User: The target is a Streptomyces PucR C-terminal helix-turn-helix domain-containing protein: MPHTTPPIPGEGSAPATLERLLAAVPADVRAVFSARTLRPLLPEHDRTGTLLHTLETFLHHDASWSRTAAALHLHVNTVRYRIHRIEHLTGRDLTRLSHRLDLRAALLCRAGAGEGAA

The starting binder is a nanobody: QVQLVESGGGLVQAGGSLRLSCAASGRTSSIQLMGWFRQAPGKEREFVAAIDVLLGTTYYADSVKGRFTISRDNAKNTVYLQMNSLKPEDTAVYYCAARGRVDGDIYSESDYNYWGQGTQVTVSS

Predicted structure:
Amino acid sequence: MPHTTPPIPGEGSAPATLERLLAAVPADVRAVFSARTLRPLLPEHDRTGTLLHTLETFLHHDASWSRTAAALHLHVNTVRYRIHRIEHLTGRDLTRLSHRLDLRAALLCRAGAGEGAA
Amino acid sequence: QVQLVESGGGLVQAGGSLRLSCAASGRTSSIQLMGWFRQAPGKEREFVAAIDVLLGTTYYADSVKGRFTISRDNAKNTVYLQMNSLKPEDTAVYYCAARGRVDGDIYSESDYNYWGQGTQVTVSS
């Protein structure tokens, strides 16, 4: 009996990414998770947003010091300095995948929260 | 309201050593990073070394790594630069610098709030 499997709802770009999966999480859950995880880097505590931007760039480059430094147009030592302070402020160890995944998820939840509120 | 006072500069033969000191006074609790820049005649001021006041981590320019060591005495609010294996290329005025921000570029002199008067280091060949 030949059957085609019905498409999964929303299948035009199947939810195969962390970003799309997290978009299905309720907005209030996403907001609490992102706020708790990122609090010391948010504008209330870092008015320039520079540490948050550095973290986003670092995670986008697979925790590569040199690629992050190139993308930010900085010396690698400035990236190291900022990342060490981010670790201190957030209590996360960015050499650990599970910690990087938590931070990446929090960044994605924060970005989606802004769009959902609009 | 932070004052930085350098000492320890002088004349030394190549291969020799010098130790620079920088004493900070005033509202030192605002300082996040302390370090050293240098300026040779006709050149721009360049980063040498820095120490994170809170975490104690150190950062060095490639040209001095392995030869220079930065350290801190928190009780005295004093930073030291031990300069070993000195070369004529190290001849410069050395400036102590401090900053209260985390988010800047540690290599950019414009991101440092406080500066010492400078101390001359001359390395003869």
């Amino acid at each position: 009996m030949p059957h085609t499997t019905p498409p999964i709802p929303g299948e035009g770009s199947a939810p195969a990414t962390l970003e799309r999966l997290l978009a299905a999480v309720p907005a209030d859950v996403r907001a609490v998770f992102s706020a708790r995880t990122l609090r010391p880097l948010l504008p209330e505590h870092d008015r320039t947003g520079t540490l948050l931007h550095t973290l986003e760039t670092f995670l986008h480059h697979d925790a590569s010091w040199s690629r992050t430094a190139a993308a930010l147009h900085l010396h690698v030592n400035t990236v190291r300095y900022r990342i060490h302070r981010i670790e201190h402020l957030t209590g996360r160890d960015l050499t650990r995948l599970s910690h990087r995944l938590d931070l990446r998820a929090a960044l994605l939840c924060r970005a989606g929260a802004g769009e959902g509120a609009a | 309201q932070v004052q930085l006072v350098e000492s320890g500069g002088g004349l030394v033969q190549a291969g020799g050593s010098l130790r620079l000191s920088c004493a900070a006074s005033g509202r030192t609790s605002s300082i996040q990073l302390m370090g050293w820049f240098r300026q040779a005649p006709g050149k721009e001021r360049e980063f040498v070394a820095a120490i994170d006041v809170l975490l104690g981590t150190t950062y060095y320019a490639d040209s001095v790594k392995g030869r220079f060591t930065i350290s801190r005495d928190n009780a005295k609010n004093t930073v030291y630069l031990q300069m070993n294996s000195l070369k004529p290329e190290d001849t410069a005025v050395y400036y102590c610098a401090a900053r209260g921000r985390v988010d800047g570029d540690i290599y950019s002199e414009s991101d440092y709030n406080y500066w010492g008067q400078g101390t001359q280091v001359t390395v003869s060949s």

Where do they meet?

Advisor: On a mostly helical patch of the target, running from L74 to H88, with T48, T50 and L51 alongside. All three nanobody CDR loops reach target Y81 and R85. Numbering is sequential along each chain, not an antibody scheme. Every structure and every shift in binding here is a prediction, not a measurement.

User: Binder Y59, in CDR2, rests against target N77, R80 and Y81 and hydrogen-bonds to H84. Does the Y59→W mutant hold on as well as the starting design?

Advisor: No, it is predicted to hold far less well. No reliable binding pose emerges; perhaps tryptophan is too bulky, or cannot replace the tyrosine hydroxyl.

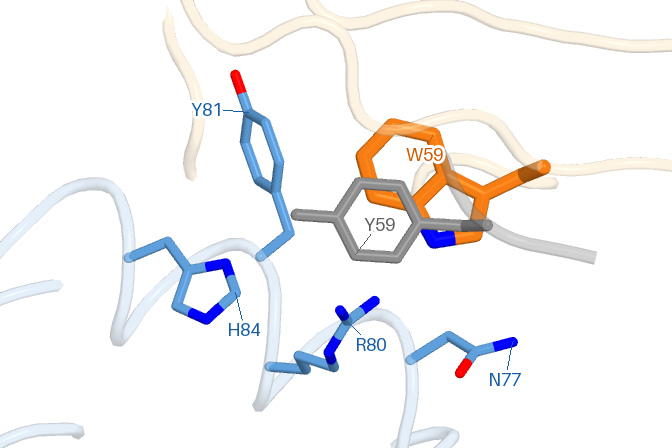
Y59→W, with the old side chain gray, the new one orange, and target N77, R80, Y81 and H84 blue. In every panel, a dashed line is a polar contact in that particular model; the text goes by what most predictions agree on, which may be fewer bonds.

User: Binder D52, in CDR2, touches target Y81 and forms a salt bridge with R85. What's the binding verdict on D52→E?

Advisor: Unfavorable: much weaker predicted binding. The mutant cannot be placed confidently. Glutamate keeps the charge, so its extra length is the likely problem.

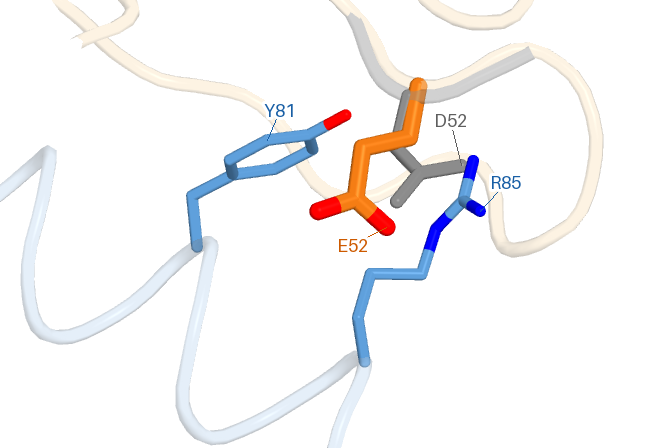
D52→E overlaid on the earlier pose, with target Y81 and R85.

User: Binder Y107, in CDR3, contacts target H75 and N77, hydrogen-bonding to the latter. Would Y107→N make the binder better?

Advisor: Probably, yes. Predicted binding improves, and this becomes the running best. N107 hydrogen-bonds to both target residues, suggesting that a small amide suits this polar edge. Elsewhere, binder T57 meets target H84 and the backbone of binder V102 bonds to target R82. Binder D103 loses both its bond to target T48 and its closeness to the like-charged D46.

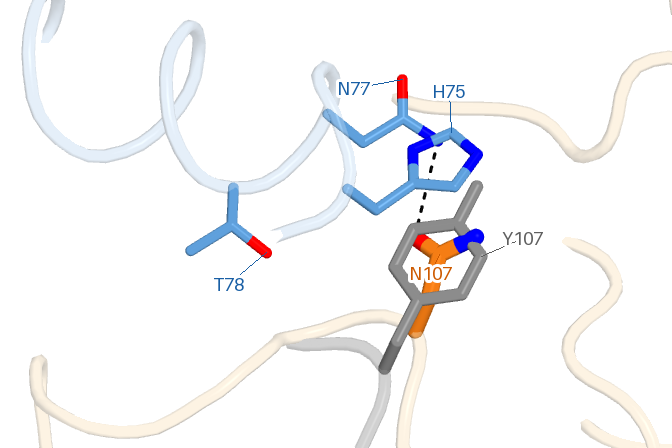
Y107→N with target H75, N77 and T78.

User: With N107 kept, binder D103 in CDR3 lies against target T50. Does the D103→F mutant hold on as well as before?

Advisor: No, its computed hold is far weaker. It has no dependable pose, possibly because a large hydrophobic ring fits poorly here.

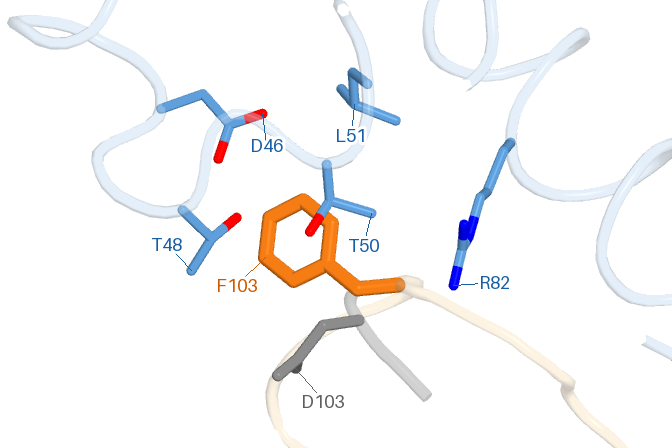
D103→F overlaid on the earlier pose, with target D46, T48, T50, L51 and R82.

User: Binder G100, in CDR3, makes no lasting target contact. What's the verdict on G100→R?

Advisor: Unfavorable: much weaker modelled binding. Arginine finds no steady partner either, while binder D105 and N107 lose hydrogen bonds to target H75, and binder V102 loses its bond to target R82. Glycine may permit a loop shape that arginine disturbs.

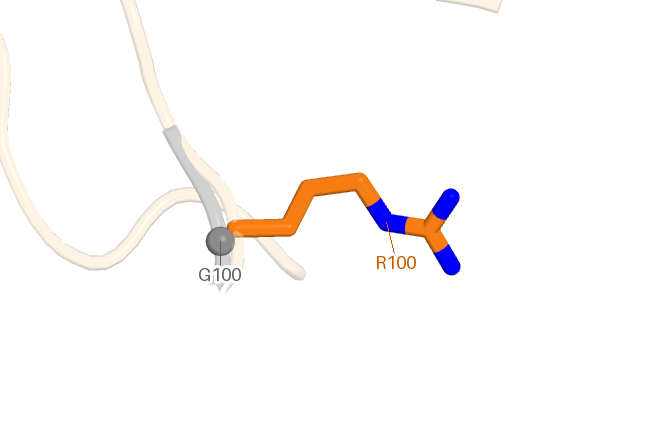
G100→R, with no target residue near enough to draw.

User: Binder L33, in CDR1, sits against target Y81. Would L33→G improve the binder?

Advisor: Probably not; it looks far worse. Glycine loses that contact, and binder Q32 loses its side-chain grip on target R85. Binder R99 and V102 pick up contacts with target Y81, but apparently cannot replace leucine's hydrophobic surface.

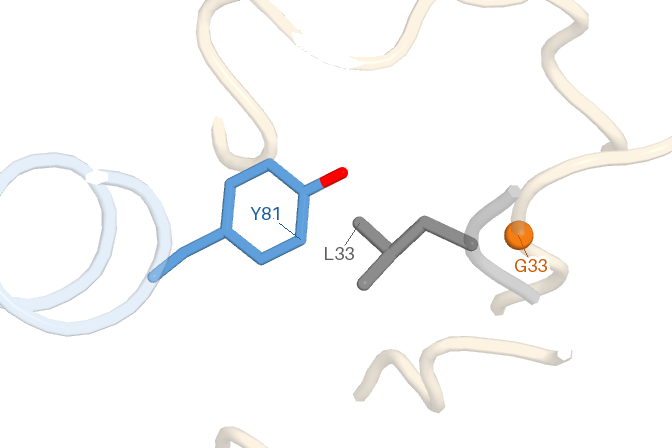
L33→G with target Y81.

User: Back at binder D103, next to target T50, does the D103→G mutant keep its hold?

Advisor: No, it is expected to hold far less well, and its placement is uncertain. Since removing the side chain also hurts, bulk alone seems insufficient to explain this position; aspartate may help organize the loop.

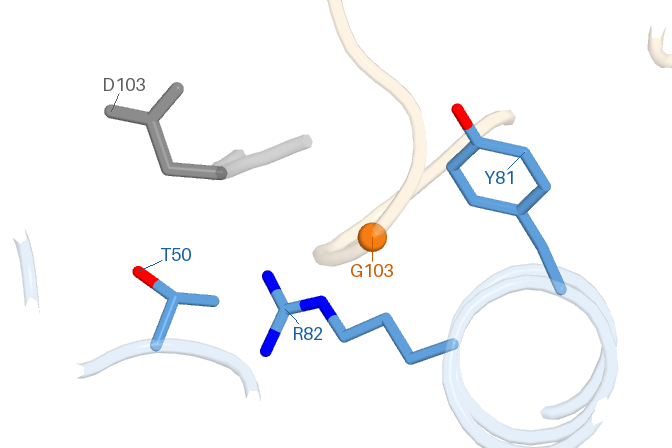
D103→G overlaid on the earlier pose, with target T50, Y81 and R82.

User: Binder Q32, in CDR1, lies along target R85 and hydrogen-bonds to it through both backbone and side chain. What's the verdict on Q32→I?

Advisor: Unfavorable: much weaker predicted binding. Isoleucine only grazes target Y81 and R85, and the missing hydrogen bonds probably explain the loss.

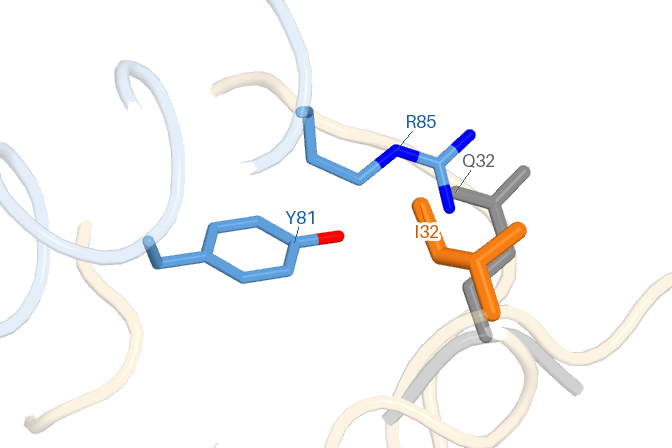
Q32→I with target Y81 and R85.

User: Would Q32→R, at that same contact with target R85, make the binder better?

Advisor: Probably not; the prediction is far worse. No clear pose emerges, and a positive charge beside target R85 is plausibly repelled.

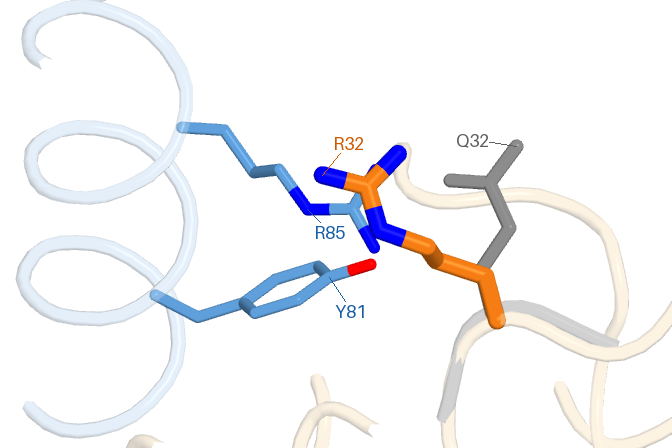
Q32→R overlaid on the earlier pose, with target Y81 and R85.

User: Binder D105, in CDR3, touches target L74 and hydrogen-bonds to T78 and the H75 backbone. Does the D105→E mutant hold on as well?

Advisor: No, it is predicted to hold less well. Glutamate keeps those contacts, but binder Y59 loses packing against target H84, and binder V102 loses its bond to target R82. The longer side chain may nudge the nanobody out of position.

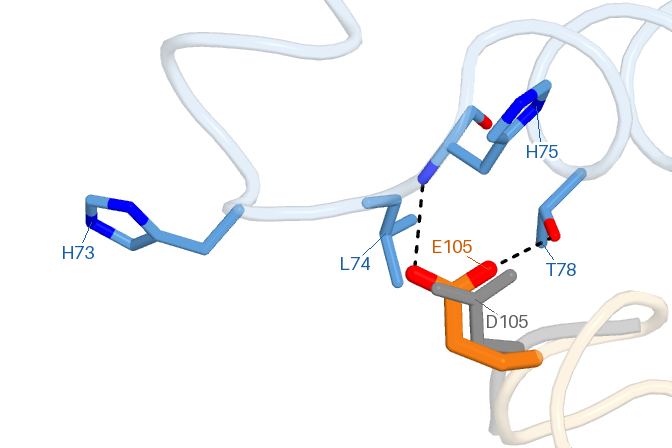
D105→E with target H73, L74, H75 and T78.

User: What's the verdict on D105→L, replacing the same aspartate beside target L74, H75 and T78?

Advisor: Unfavorable: much weaker computed binding, with no trustworthy pose. Leucine's side chain cannot hydrogen-bond, which likely matters here.

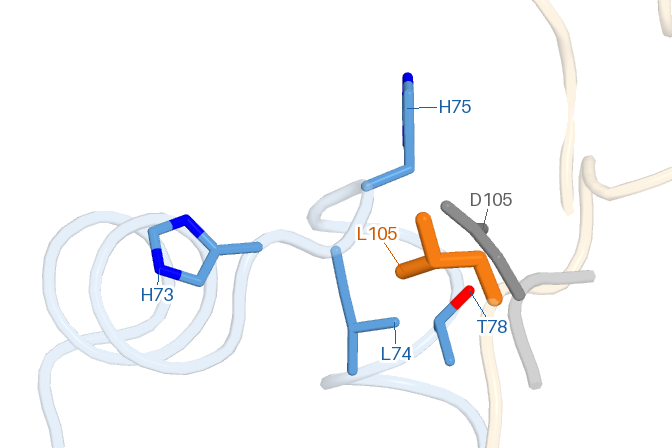
D105→L overlaid on the earlier pose, with target H73, L74, H75 and T78.

User: Binder R99, in CDR3, only brushes target Y81. Would R99→L make the binder better?

Advisor: Probably, yes. Predicted binding strengthens, making this the running best. L99 packs against target Y81, and the backbones of binder R101 and V102 hydrogen-bond to that tyrosine. Binder V102 also trades contact with target L51 for R85, while binder D52 and Y59 lose some packing. A compact hydrophobic side chain may let the loop settle around the ring.

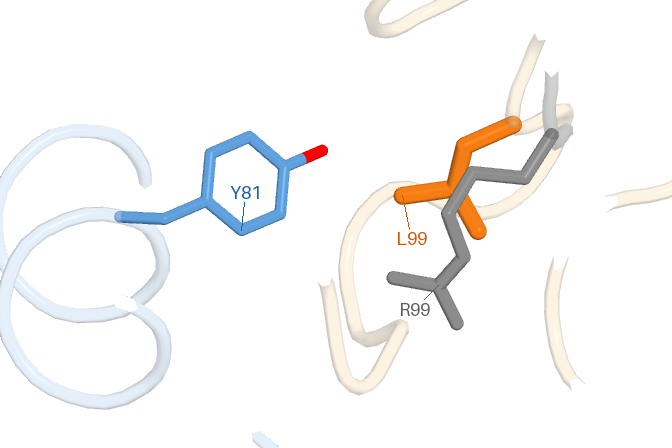
R99→L with target Y81.

User: With L99 and N107 kept, binder D103 sits near target D46, hydrogen-bonds to T48 and T50, touches L51, and bonds to R82 through its own backbone. Does the D103→L mutant hold on as well?

Advisor: No, its modelled hold is far weaker. Leucine packs against target T48, T50 and L51 and keeps the backbone bond, but the threonine hydrogen bonds vanish, and binder L99 and R101 let go of target Y81. Aspartate's polar contacts seem to outweigh any repulsion from target D46.

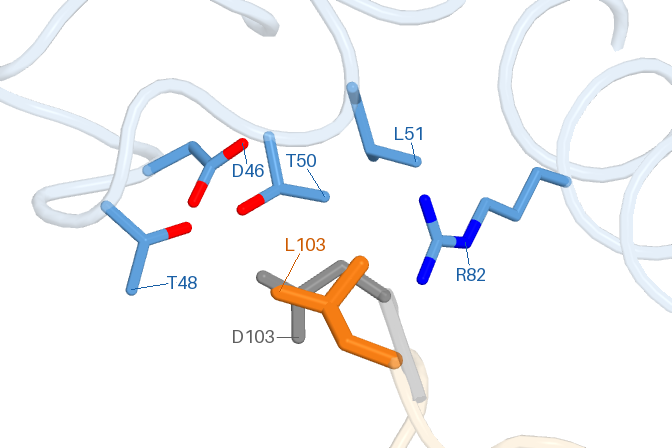
D103→L with target D46, T48, T50, L51 and R82.

User: Binder D105 now rests on target L74 and T78 and hydrogen-bonds to T78. What's the verdict on D105→W?

Advisor: Unfavorable: much weaker predicted binding. There is no convincing pose, perhaps because the rigid indole cannot be accommodated.

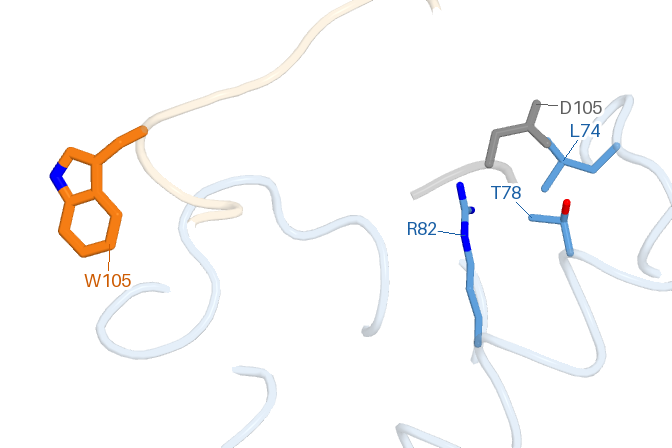
D105→W overlaid on the earlier pose, with target L74, T78 and R82.

User: Would D105→R, at the same spot on target L74 and T78, improve the binder?

Advisor: Probably not; it looks worse. Arginine touches both residues but loses the T78 hydrogen bond, and binder G104 loses its backbone bond to target R82. Extra length and a positive charge near that target arginine may both contribute.

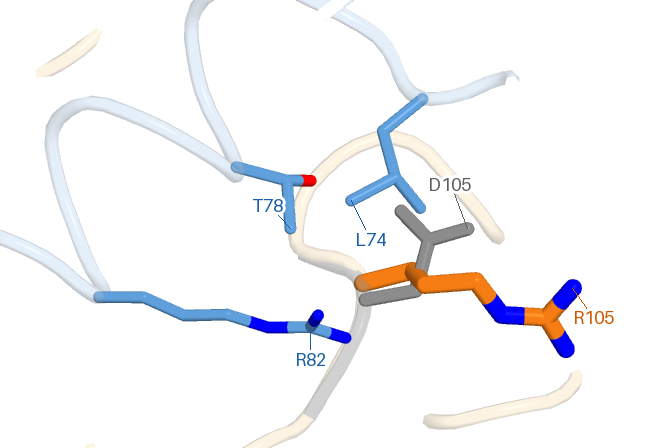
D105→R with target L74, T78 and R82.

User: And does the D105→Y mutant hold on as well as aspartate does at target L74 and T78?

Advisor: No, it is expected to hold far less well. Tyrosine keeps only the L74 contact, and binder G104 and N107 lose backbone bonds to target R82 and T78, respectively. The ring probably displaces this stretch of CDR3.

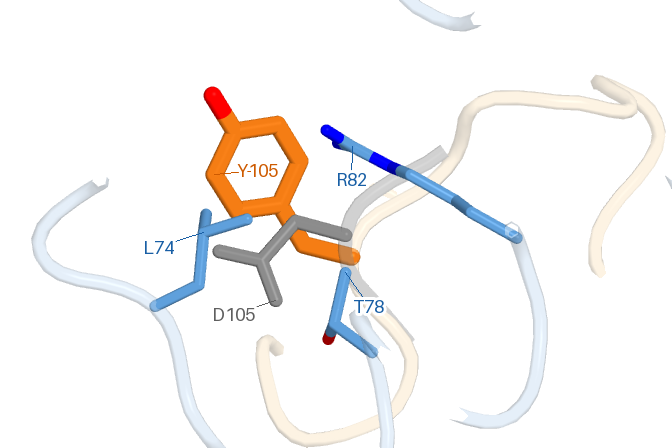
D105→Y with target L74, T78 and R82.

User: Binder L99 lies against target Y81. What's the verdict on L99→Y?

Advisor: Unfavorable: weaker computed binding. Tyrosine still contacts target Y81, but binder V102 loses its backbone bond to that residue, and binder D103 loses its bond to target T50. The larger ring may crowd the loop.

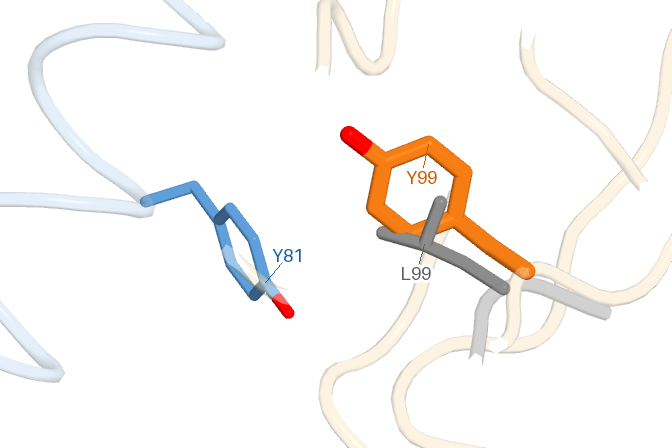
L99→Y with target Y81.

User: Which design comes out best overall?

Advisor: R99→L/Y107→N, predicted to bind far better than the start, with a confidently modelled interface. Its sequence is: QVQLVESGGGLVQAGGSLRLSCAASGRTSSIQLMGWFRQAPGKEREFVAAIDVLLGTTYYADSVKGRFTISRDNAKNTVYLQMNSLKPEDTAVYYCAALGRVDGDINSESDYNYWGQGTQVTVSS

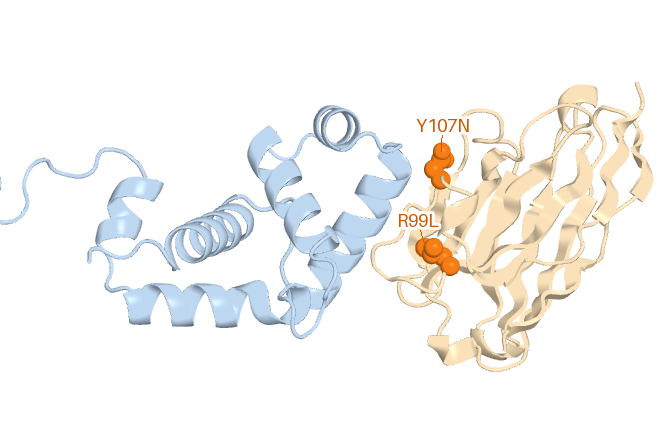
The whole final complex, with the target pale blue, the binder pale orange, and the R99→L/Y107→N side chains as orange spheres.

User: What does this target want from a binder?

Advisor: The predictions favor surrounding target Y81 with hydrophobic side chains from binder L33, Y59, L99 and I106, backed by hydrogen bonds from the CDR3 backbone. At binder position 99, leucine beats both arginine and tyrosine. Target R85 is best met by the neutral amide of binder Q32 and the short acid of D52, while binder L54, L55 and T57 cover the target helix around H84 and H88.

Along CDR3, they favor short polar side chains: D103 for target T48 and T50, D105 for target T78, and N107 beside target H75. Binder G100 is worth keeping even without a direct contact.

They disfavor lengthening the acids at binder positions 52 and 105, enlarging Y59 to tryptophan, stripping L33 or D103 to glycine, placing arginine at 32, 100 or 105, and putting hydrophobic or aromatic side chains in place of the polar ones at 32, 103 and 105.